The target is a polymerase beta nucleotidyltransferase domain-containing protein from Bacillota, with this sequence: MIPFIEEIEDIKNQLIKLYNPSKIILFGSCAKGIAKKDSDIDLCVIGDYDNKKNRLMDMLINIESYRDIDFILYRETEWIKYIQDTATFASLINREGVVLYG

Our binder is an antibody Fv, numbered sequentially along each chain, and it starts as follows: VH: EVQLVESGGGLVQPGGSLRLSCAASGFTYVEYATNWVRQAPGKGLEWVGEIIIFGKYSTTHYAESVKGRFTISRDDSKNSLYLQMNSLKTEDTAVYYCARRLGELDEDGNYTFTKYPWGQGTTVTVSS VL: DIVMTQTPLSLSVTPGQPASISCKSSQSLVLLEGITQLNWVLQKPGQSPQRLIYEVSNRDSGVPDRFSGSGSGTDFTLKISRVEAEDVGVYYCMQSLNYRTFGQGTKLEIK

Modelled complex:
């Protein structure tokens, strides 16, 4: 089962409202069901943006949560390209993550 | 400029163990994939395994010929990766190379994987 | 496993003449529309391997434009328009779609 589901759902809804992503994927310990009480929430967010560094900073400022969140961002064109390349981390997220939206 | 240096090769008896190192110098990248590739005397290149690293995250994959005997691990404090080789066989005799595909951000913030440095190799001989 | 088959296994060329190496994969190497995970690697005598070409036709930095790659799906070709003495070595095709698999190698020699 996914731990911290209420908080994860709240973060998902904030991301949708603020950024209109095409897909959100939970990965890491929460997705594997082995999270501890102090575990980070690991989220992969696929969507459009002008500058990745600026988008990450904006998300860190504006997304409210009790837990630390680690974001990994991809443009949709990047995501499609790299999920088929087994030597990328995107391919691992695609195989093992839990799709929350999209 | 990223430089890779393999070390730890040597002579070992069948059934023995060795640990190879792949040390990197130069800039640190958020995402990279390191492959171990070996070349038996007079033979072609053979893929051994890989570790894919994205920040704190990693995953490993191995060729069937070494699965269960070889293990790739990381030591971020030494900017090094290791290939632990157990239950060595004479067929494992080879020069072992590490080669690394580097993930960089381009001007648009997309990951690109255009650089692929190789190390100089380290020789493993498995013989009685 | 994806099997890579090279032909010829050995090639002897007069300096200044063209050379061509064929590589066939046991299955399609296509990831996305037109994105194909086929690479060419050169190992010069006494040296470690180095990648020459990635994604069928993209030359790595420092690779002369006399080297060109082409092909699609399962059939690929490396061409050297004018062979030079420094081009001697063993050329491998390598798929990177599902882990890595190398062809047998093609040894290029100067006549």
């Amino acid at each position: 089962m996914i731990p911290f589901i209420e908080e994860i759902e709240d973060i998902k809804n904030q991301l949708i409202k603020l950024y209109n992503p095409s897909k959100i994927i939970l990965f890491g310990s929460c997705a594997k069901g082995i999270a501890k009480k102090d575990s980070d929430i690991d989220l992969c967010v696929i969507g459009d943006y002008d500058n990745k560094k600026n988008r990450l900073m904006d998300m860190l400022i504006n997304i409210e949560s009790y837990r630390d969140i680690d974001f990994i961002l991809y443009r949709e064109t990047e995501w499609i390209k790299y999920i088929q390349d087994t030597a990328t981390f995107a391919s691992l997220i695609n195989r093992e993550g839990v799709v929350l939206y999209g | 400029e990223v430089q890779l240096v393999e070390s730890g090769g040597g002579l070992v008896q069948p059934g023995g163990s060795l640990r190879l190192s792949c040390a990197a110098s130069g800039f640190t990248y958020v995402e990279y994939a390191t492959n171990w590739v070996r070349q038996a005397p007079g033979k072609g290149l053979e893929w051994v395994g890989e570790i894919i690293i994205f920040g704190k995250y990693s995953t490993t994959h191995y060729a069937e010929s070494v699965k269960g005997r070889f293990t790739i691990s990381r030591d971020d404090s030494k900017n090094s990766l290791y290939l632990q080789m157990n239950s060595l066989k004479t067929e494992d005799t080879a020069v072992y190379y590490c080669a690394r595909r580097l993930g960089e951000l381009d001007e648009d913030g997309n990951y690109t994987f255009t650089k692929y440095p190789w190390g100089q190799g380290t020789t493993v001989t498995v013989s009685s | 496993d994806i099997v890579m088959t090279q032909t010829p296994l050995s090639l002897s060329v007069t300096p200044g003449q063209p050379a061509s190496i064929s590589c066939k994969s046991s299955q399609s190497l296509v990831l996305l529309e037109g994105i194909t995970q086929l690479n060419w690697v050169l190992q010069k005598p006494g040296q470690s391997p180095q990648r020459l070409i990635y994604e069928v036709s993209n030359r790595d930095s420092g690779v002369p434009d006399r080297f060109s790659g082409s092909g699609s799906g399962t059939d690929f070709t490396l061409k050297i328009s004018r062979v030079e003495a420094e081009d001697v070595g063993v050329y491998y095709c390598m798929q990177s779609l599902n882990y890595r698999t190398f062809g047998q190698g093609t040894k290029l020699e100067i006549k």

Nobody has measured binding here; every structure and outcome comes from a model that predicts structure.

Let's walk across the site. The second heavy-chain binding loop lies over a hydrophobic patch made of target Phe27, Ile72, Phe89 and Leu92, beside the acidic Asp40, Asp42 and Asp70. The third heavy-chain loop reaches target Arg75, Glu78 and Tyr82, and the target loop running from Asp85 to Thr88. The light chain meets target Lys81, Gln84 and Thr86. In each round we compare a variant with the parent, the best design so far.

## Round 1: Glu31 and Arg100

We begin with arginine in place of heavy-chain Glu31 and phenylalanine in place of light-chain Arg100. The variant is predicted to bind far more weakly, so the parent stays.

Glu31 hydrogen-bonds to the backbone of target Phe89, while Arg100 only grazes target Ala87. The variant has no reliable placement on the target, so we cannot read its contacts. Arginine cannot accept a hydrogen bond as glutamate does, which may matter, but either replacement could be responsible.

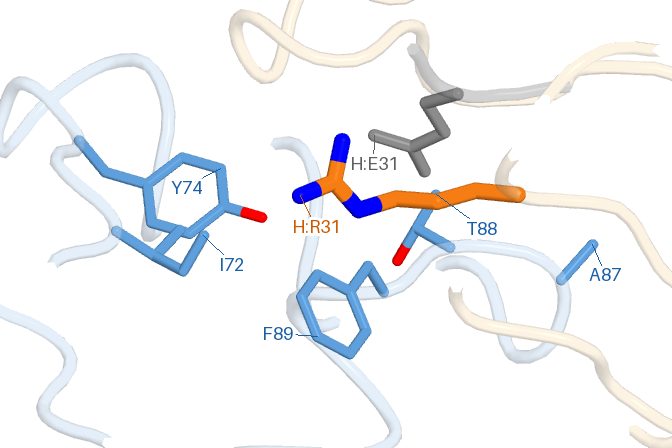
Arginine in place of heavy-chain Glu31, with the old side chain gray, the new one orange, and target residues including Ala87, Thr88 and Phe89 blue. Only one of the repeated predictions is pictured each time, with dashes for its possible hydrogen bonds; the text follows the consensus of the predictions, so the two can differ.

## Round 2: Phe54 and Tyr111

Next come tyrosine in place of Phe54 and isoleucine in place of Tyr111, both heavy-chain replacements. The pair is predicted to be advantageous, and it becomes the parent.

Position 54 still rests against target Ile72 and Phe89. Position 111 keeps its backbone hydrogen bonds to target Glu78 and Tyr82, which need no aromatic side chain. These unchanged contacts do not explain the gain.

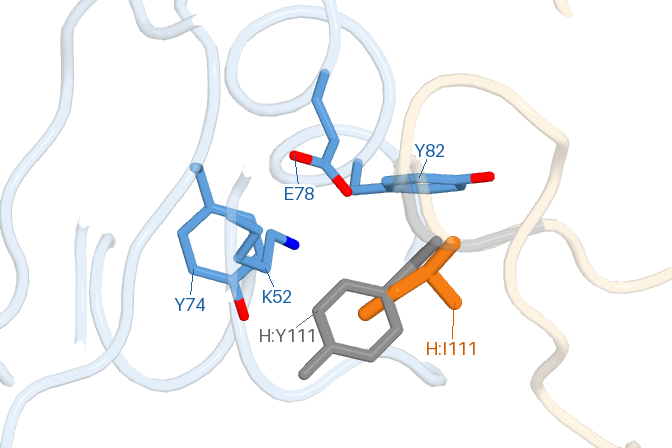
Isoleucine in place of heavy-chain Tyr111, near target Tyr74, Glu78 and Tyr82.

## Round 3: Tyr57 and Gln37

With leucine in place of heavy-chain Tyr57 and tyrosine in place of light-chain Gln37, the design is predicted to bind much more weakly. We keep neither.

Tyr57 does two jobs: its ring lies against target Phe27, Asp42, Ile72 and Phe89, and it hydrogen-bonds to Asp42. Gln37 scarcely reaches target Asp85. No dependable complex emerges, plausibly because leucine has neither ring nor hydroxyl.

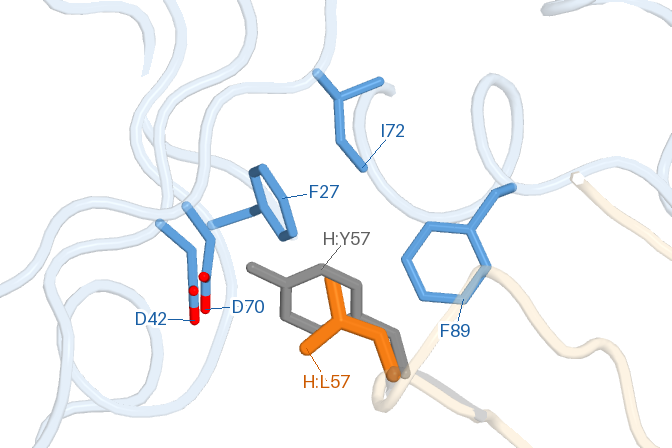
Leucine in place of heavy-chain Tyr57, near target Phe27, Asp42 and Phe89.

## Round 4: Arg101 and Gln37

Now take tyrosine in place of both heavy-chain Arg101 and light-chain Gln37. This is predicted to be severely damaging, and the parent stands.

Arg101 forms a salt bridge with target Asp85 and a hydrogen bond to the backbone of target Ala87. Tyrosine cannot supply that positive charge. However, the variant's position is uncertain, and the light-chain tyrosine, shared with round 3, may also contribute.

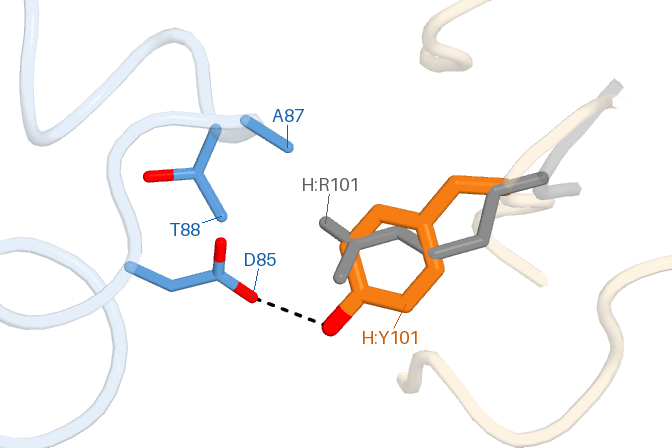
Tyrosine in place of heavy-chain Arg101, near target Asp85, Ala87 and Thr88.

## Round 5: Arg101 and Asn110

Here the heavy chain carries proline in place of Arg101 and aspartate in place of Asn110. It is predicted to bind far more weakly, and we set it aside.

In the parent, Asn110 hydrogen-bonds to target Arg75 and leans on target Glu78. We have no trustworthy structure for the variant. Proline removes the charge that pairs with target Asp85 and restricts the backbone, so it could also reshape the loop.

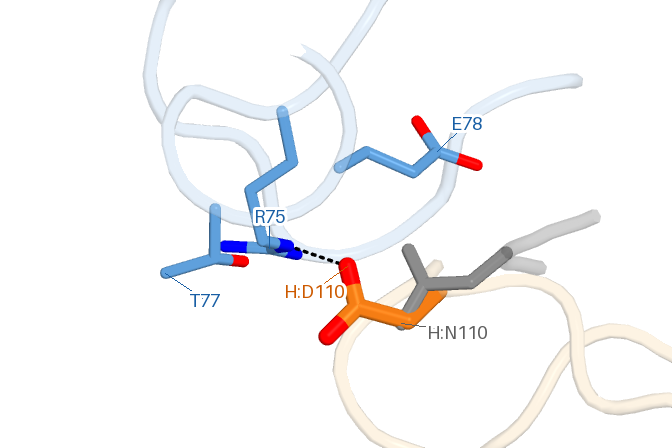
Aspartate in place of heavy-chain Asn110, near target Arg75, Thr77 and Glu78.

## Round 6: Arg101 and Leu97

Glutamine in place of heavy-chain Arg101, with isoleucine in place of light-chain Leu97, is predicted to be highly damaging. The parent is unchanged.

Neutral glutamine cannot form the salt bridge to target Asp85. Leu97 uses its backbone to hydrogen-bond to target Thr86, and isoleucine, which branches closer to the backbone, might disturb that geometry. Without a credible complex, both ideas remain inferences.

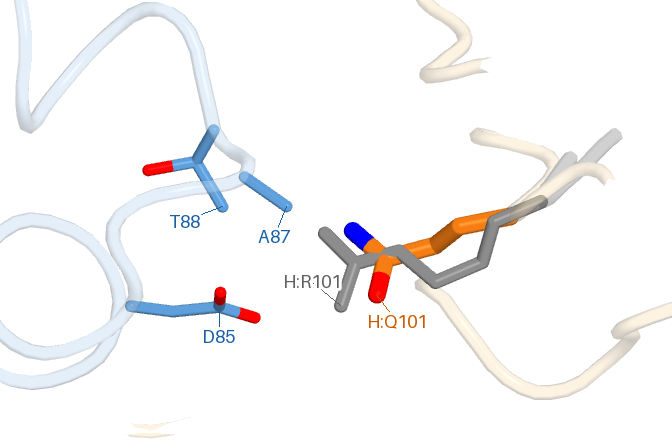
Glutamine in place of heavy-chain Arg101, near target Asp85, Ala87 and Thr88.

## Round 7: Thr59 and Arg100

What about leucine in place of heavy-chain Thr59 and phenylalanine in place of light-chain Arg100? Predicted binding is much weaker, so neither goes forward.

Thr59 sits against target Leu92, where leucine looks chemically reasonable, yet the binder finds no convincing placement. Phenylalanine at 100 also appeared in round 1. Perhaps Arg100 matters more than its faint contact with target Ala87 suggests, though neither round isolates it.

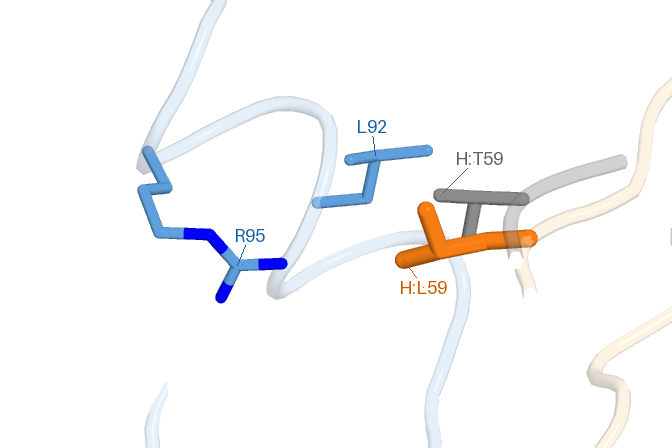
Leucine in place of heavy-chain Thr59, near target Leu92 and Arg95.

## Round 8: Arg101 and Thr112

This heavy chain has glutamine in place of Arg101 and glutamate in place of Thr112. The variant is predicted to bind more weakly, and we stay with the parent.

Gln101 hydrogen-bonds to target Asp85, but the salt bridge and the bond to target Ala87 are gone. Position 112 remains peripheral, brushing target Tyr82 and now Lys81. Elsewhere, light-chain Arg100 takes up a salt bridge with Asp85, heavy-chain Ala33 settles against Ala87, and the light-chain Tyr99 backbone bonds to target Thr86. These contacts may cushion the loss.

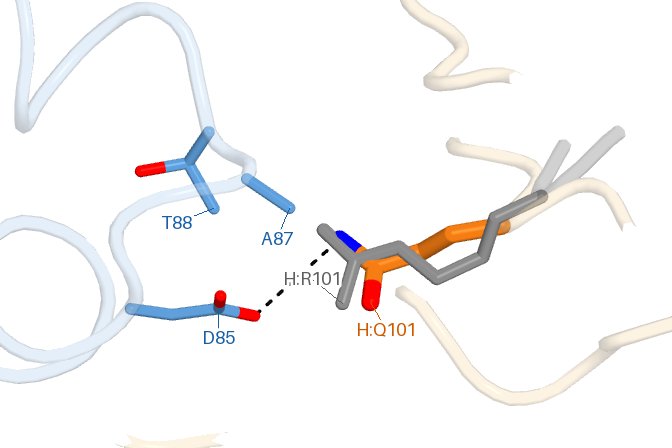
Glutamine in place of heavy-chain Arg101, beside target Asp85, Ala87 and Thr88.

## Round 9: Tyr57 and Tyr99

We move to isoleucine in place of heavy-chain Tyr57 and leucine in place of light-chain Tyr99. The predicted damage is large, and both are dropped.

The parent's Tyr99 makes only marginal contact with target Thr86, so Tyr57 is the more obvious suspect. Isoleucine is hydrophobic but cannot hydrogen-bond to target Asp42 through its side chain. The modelled complex is too uncertain to confirm this.

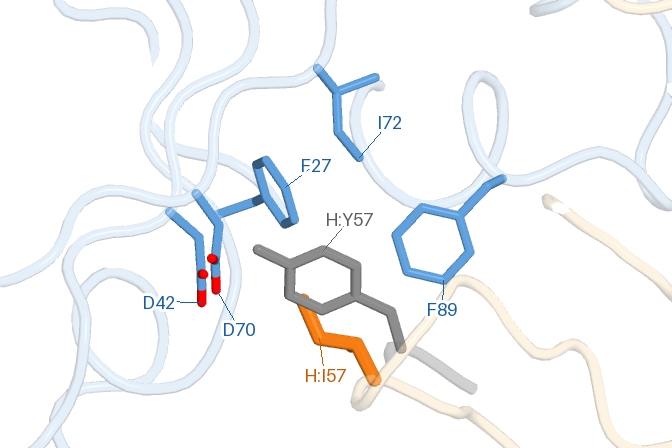
Isoleucine in place of heavy-chain Tyr57, near target Phe27, Asp42 and Ile72.

## Round 10: Tyr57 and Leu31

With asparagine in place of both heavy-chain Tyr57 and light-chain Leu31, the Fv is predicted to bind far more weakly. The parent remains.

Asparagine can hydrogen-bond, but it is probably too short and polar to cover target Phe27, Ile72 and Phe89 as tyrosine does. Leu31's packing against target Gln84 may suffer too. No binding arrangement is predicted with confidence.

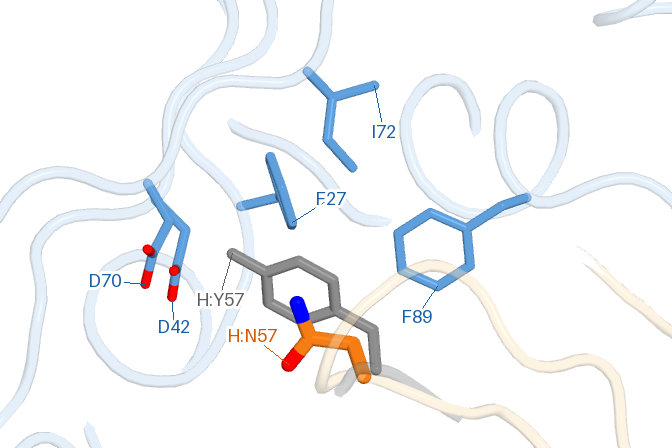
Asparagine in place of heavy-chain Tyr57, laid onto the parent's pose near target Phe27, Asp42 and Phe89.

## Round 11: Ala33 and Asn110

Now the heavy chain takes serine in place of Ala33 and aspartate in place of Asn110. This variant is predicted to bind more tightly, and both replacements carry forward.

Position 33 just skims target Ala87, before and after. At 110, the hydrogen bond to target Arg75 becomes a salt bridge, and a hydrogen bond to target Tyr49 appears. Heavy-chain Asp108 also gains a backbone-to-backbone bond with target Lys52. These gains seem to outweigh placing a negative charge against target Glu78, although serine may contribute. In hindsight, proline is the likelier culprit in round 5.

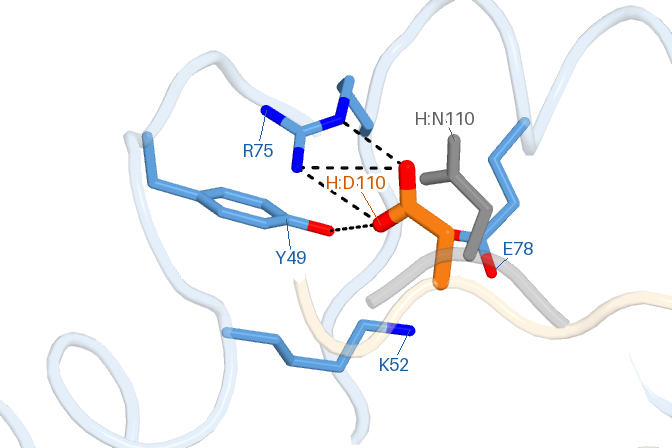
Aspartate in place of heavy-chain Asn110, near target Tyr49, Lys52, Arg75 and Glu78.

## Round 12: Ser33 and Tyr57

Arginine in place of heavy-chain Ser33, together with phenylalanine in place of heavy-chain Tyr57, is predicted to be severely damaging. We retain the parent.

Phenylalanine keeps the ring but lacks the hydroxyl for target Asp42. Arginine brings bulk near target Ala87, where small residues have sat. With no reliable structure, we cannot separate a lost bond from possible crowding.

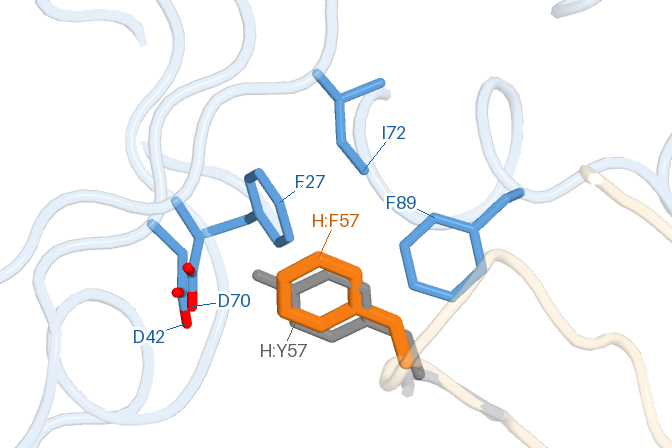
Phenylalanine in place of heavy-chain Tyr57, near target Phe27, Asp42 and Phe89.

## Round 13: Tyr54 and Asn98

Consider isoleucine in place of heavy-chain Tyr54 and threonine in place of light-chain Asn98. Binding is expected to be much weaker, so neither is kept.

Ile54 still touches target Phe89 but loses Ile72, while heavy-chain Glu31 gains packing against Phe89. Position 98 stays at the fringe of target Thr86. The likely lesson is that an aromatic ring spans this patch better than a short, branched side chain.

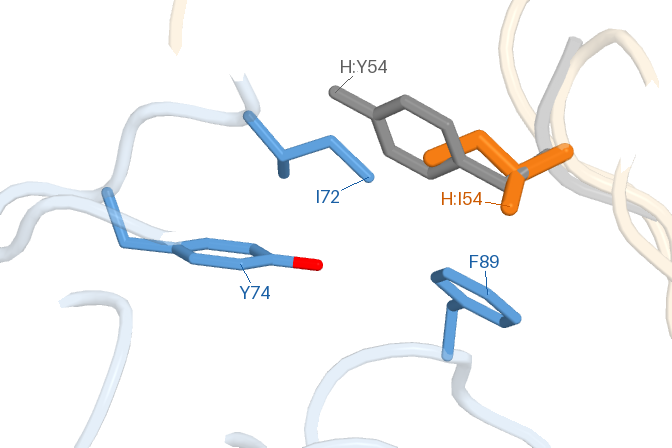
Isoleucine in place of heavy-chain Tyr54, near target Ile72, Tyr74 and Phe89.

## Round 14: Ile111 and Leu32

Tryptophan in place of both heavy-chain Ile111 and light-chain Leu32 is predicted to be highly damaging, leaving the parent as it is.

Yet Trp111 keeps its backbone bonds and adds packing against target Tyr74 and Tyr82. Trp32 lies against target Gln84, which leucine hardly reaches, and bonds to it through the backbone. Other contacts form too, but light-chain Glu55 ends up near the similarly charged target Asp85. Repulsion or strain may be the cost; the contacts alone do not explain so large a loss.

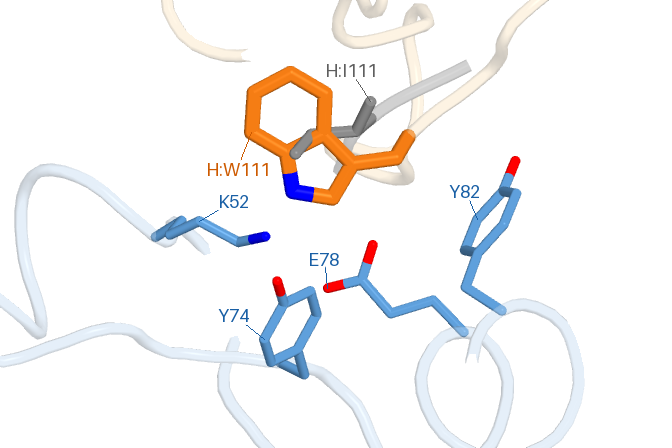
Tryptophan in place of heavy-chain Ile111, near target Tyr74, Glu78 and Tyr82.

## Round 15: Arg101 and Asn98

Here we have glutamine in place of heavy-chain Arg101 and glutamate in place of light-chain Asn98. The design is predicted to bind far more weakly and is not adopted.

Position 98 still only grazes target Thr86. Gln101 again trades arginine's contacts for a hydrogen bond to target Asp85. The compensating contacts of round 8 do not appear, which may explain the steeper fall.

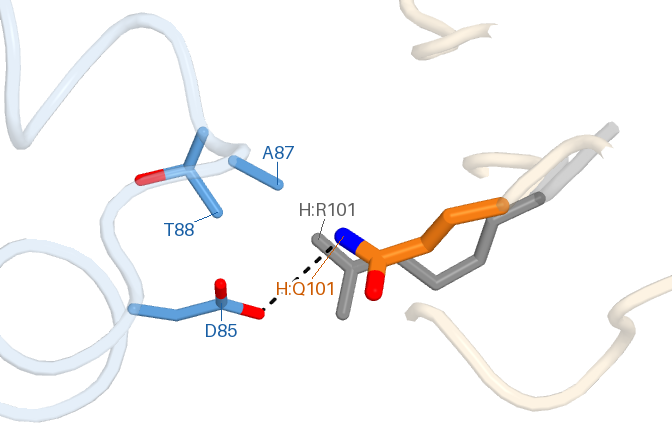
Glutamine in place of heavy-chain Arg101, with target Asp85, Ala87 and Thr88.

## Round 16: Tyr54 and Tyr57

Next, the heavy chain has lysine in place of Tyr54 and glutamate in place of Tyr57. Predicted binding falls sharply, and the parent holds.

Lys54 still reaches target Ile72 and Phe89. Glu57 keeps only the packing on Phe89 and puts a negative charge beside target Asp42. Heavy-chain Lys56 also loses its salt bridges to target Asp40 and Asp70. An acid appears ill-suited to this acidic cluster, and new packing between light-chain Glu33 and target Lys81 does not make up the loss.

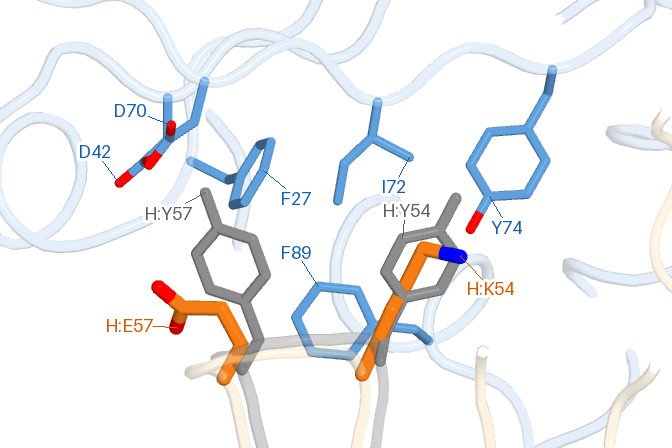
Glutamate in place of heavy-chain Tyr57 and lysine in place of heavy-chain Tyr54, near target Asp42, Asp70, Ile72 and Phe89.

## Round 17: Thr112 and Leu32

Histidine in place of heavy-chain Thr112, with tyrosine in place of light-chain Leu32, is predicted to be advantageous. This becomes the parent.

Position 112 only brushes target Tyr82 either way. Leu32 makes glancing contact with target Ile80 and Gln84, whereas Tyr32 rests against Gln84. A flat ring suits glutamine's side chain and may explain the gain, though histidine could share the credit, and tryptophan here in round 14 shows that such packing is no guarantee.

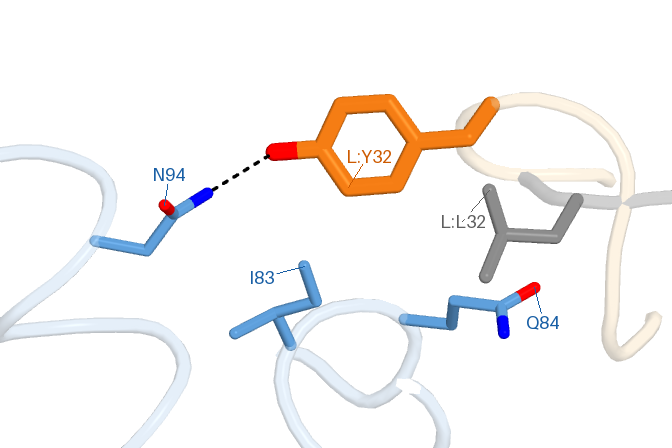
Tyrosine in place of light-chain Leu32, with the old binder laid onto the new pose near target Ile83, Gln84 and Asn94.

## What this target wants

The round 17 design is the best overall, predicted to bind far more tightly than the start, with a confidently modelled interface. It carries heavy-chain Ser33, Tyr54, Asp110, Ile111 and His112, plus light-chain Tyr32.

Here is its sequence: VH: EVQLVESGGGLVQPGGSLRLSCAASGFTYVEYSTNWVRQAPGKGLEWVGEIIIYGKYSTTHYAESVKGRFTISRDDSKNSLYLQMNSLKTEDTAVYYCARRLGELDEDGDIHFTKYPWGQGTTVTVSS VL: DIVMTQTPLSLSVTPGQPASISCKSSQSLVLYEGITQLNWVLQKPGQSPQRLIYEVSNRDSGVPDRFSGSGSGTDFTLKISRVEAEDVGVYYCMQSLNYRTFGQGTKLEIK

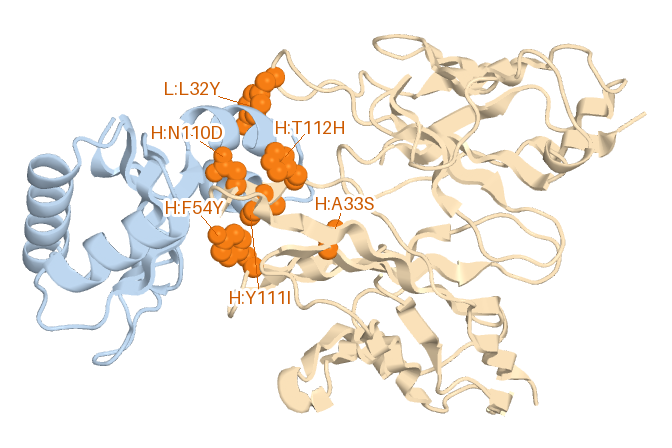
The final complex, with the target pale blue, the binder pale orange, and side chains that differ from the start as orange spheres.

Every replacement came paired with another, so our advice on single positions is inference. The predictions most consistently favor two heavy-chain anchors: Tyr57, covering the hydrophobic patch while bonding to target Asp42, and Arg101, engaging target Asp85 and Ala87. Around them, they favor a heavy chain with an aromatic ring at 54, lysine at 56 facing target Asp40 and Asp70, and aspartate at 110 facing target Arg75. The favored design also keeps backbone bonds from heavy-chain 111 to target Glu78 and Tyr82, while its light chain bonds to target Thr86 and sets Tyr32 against target Gln84.

The predictions argue against aliphatic, small polar or acidic residues at heavy-chain 57, against losing the charge at heavy-chain 101, and, more tentatively, against phenylalanine at light-chain 100. They also disfavor the paired tryptophans at heavy-chain 111 and light-chain 32, despite the extra contacts those large rings make.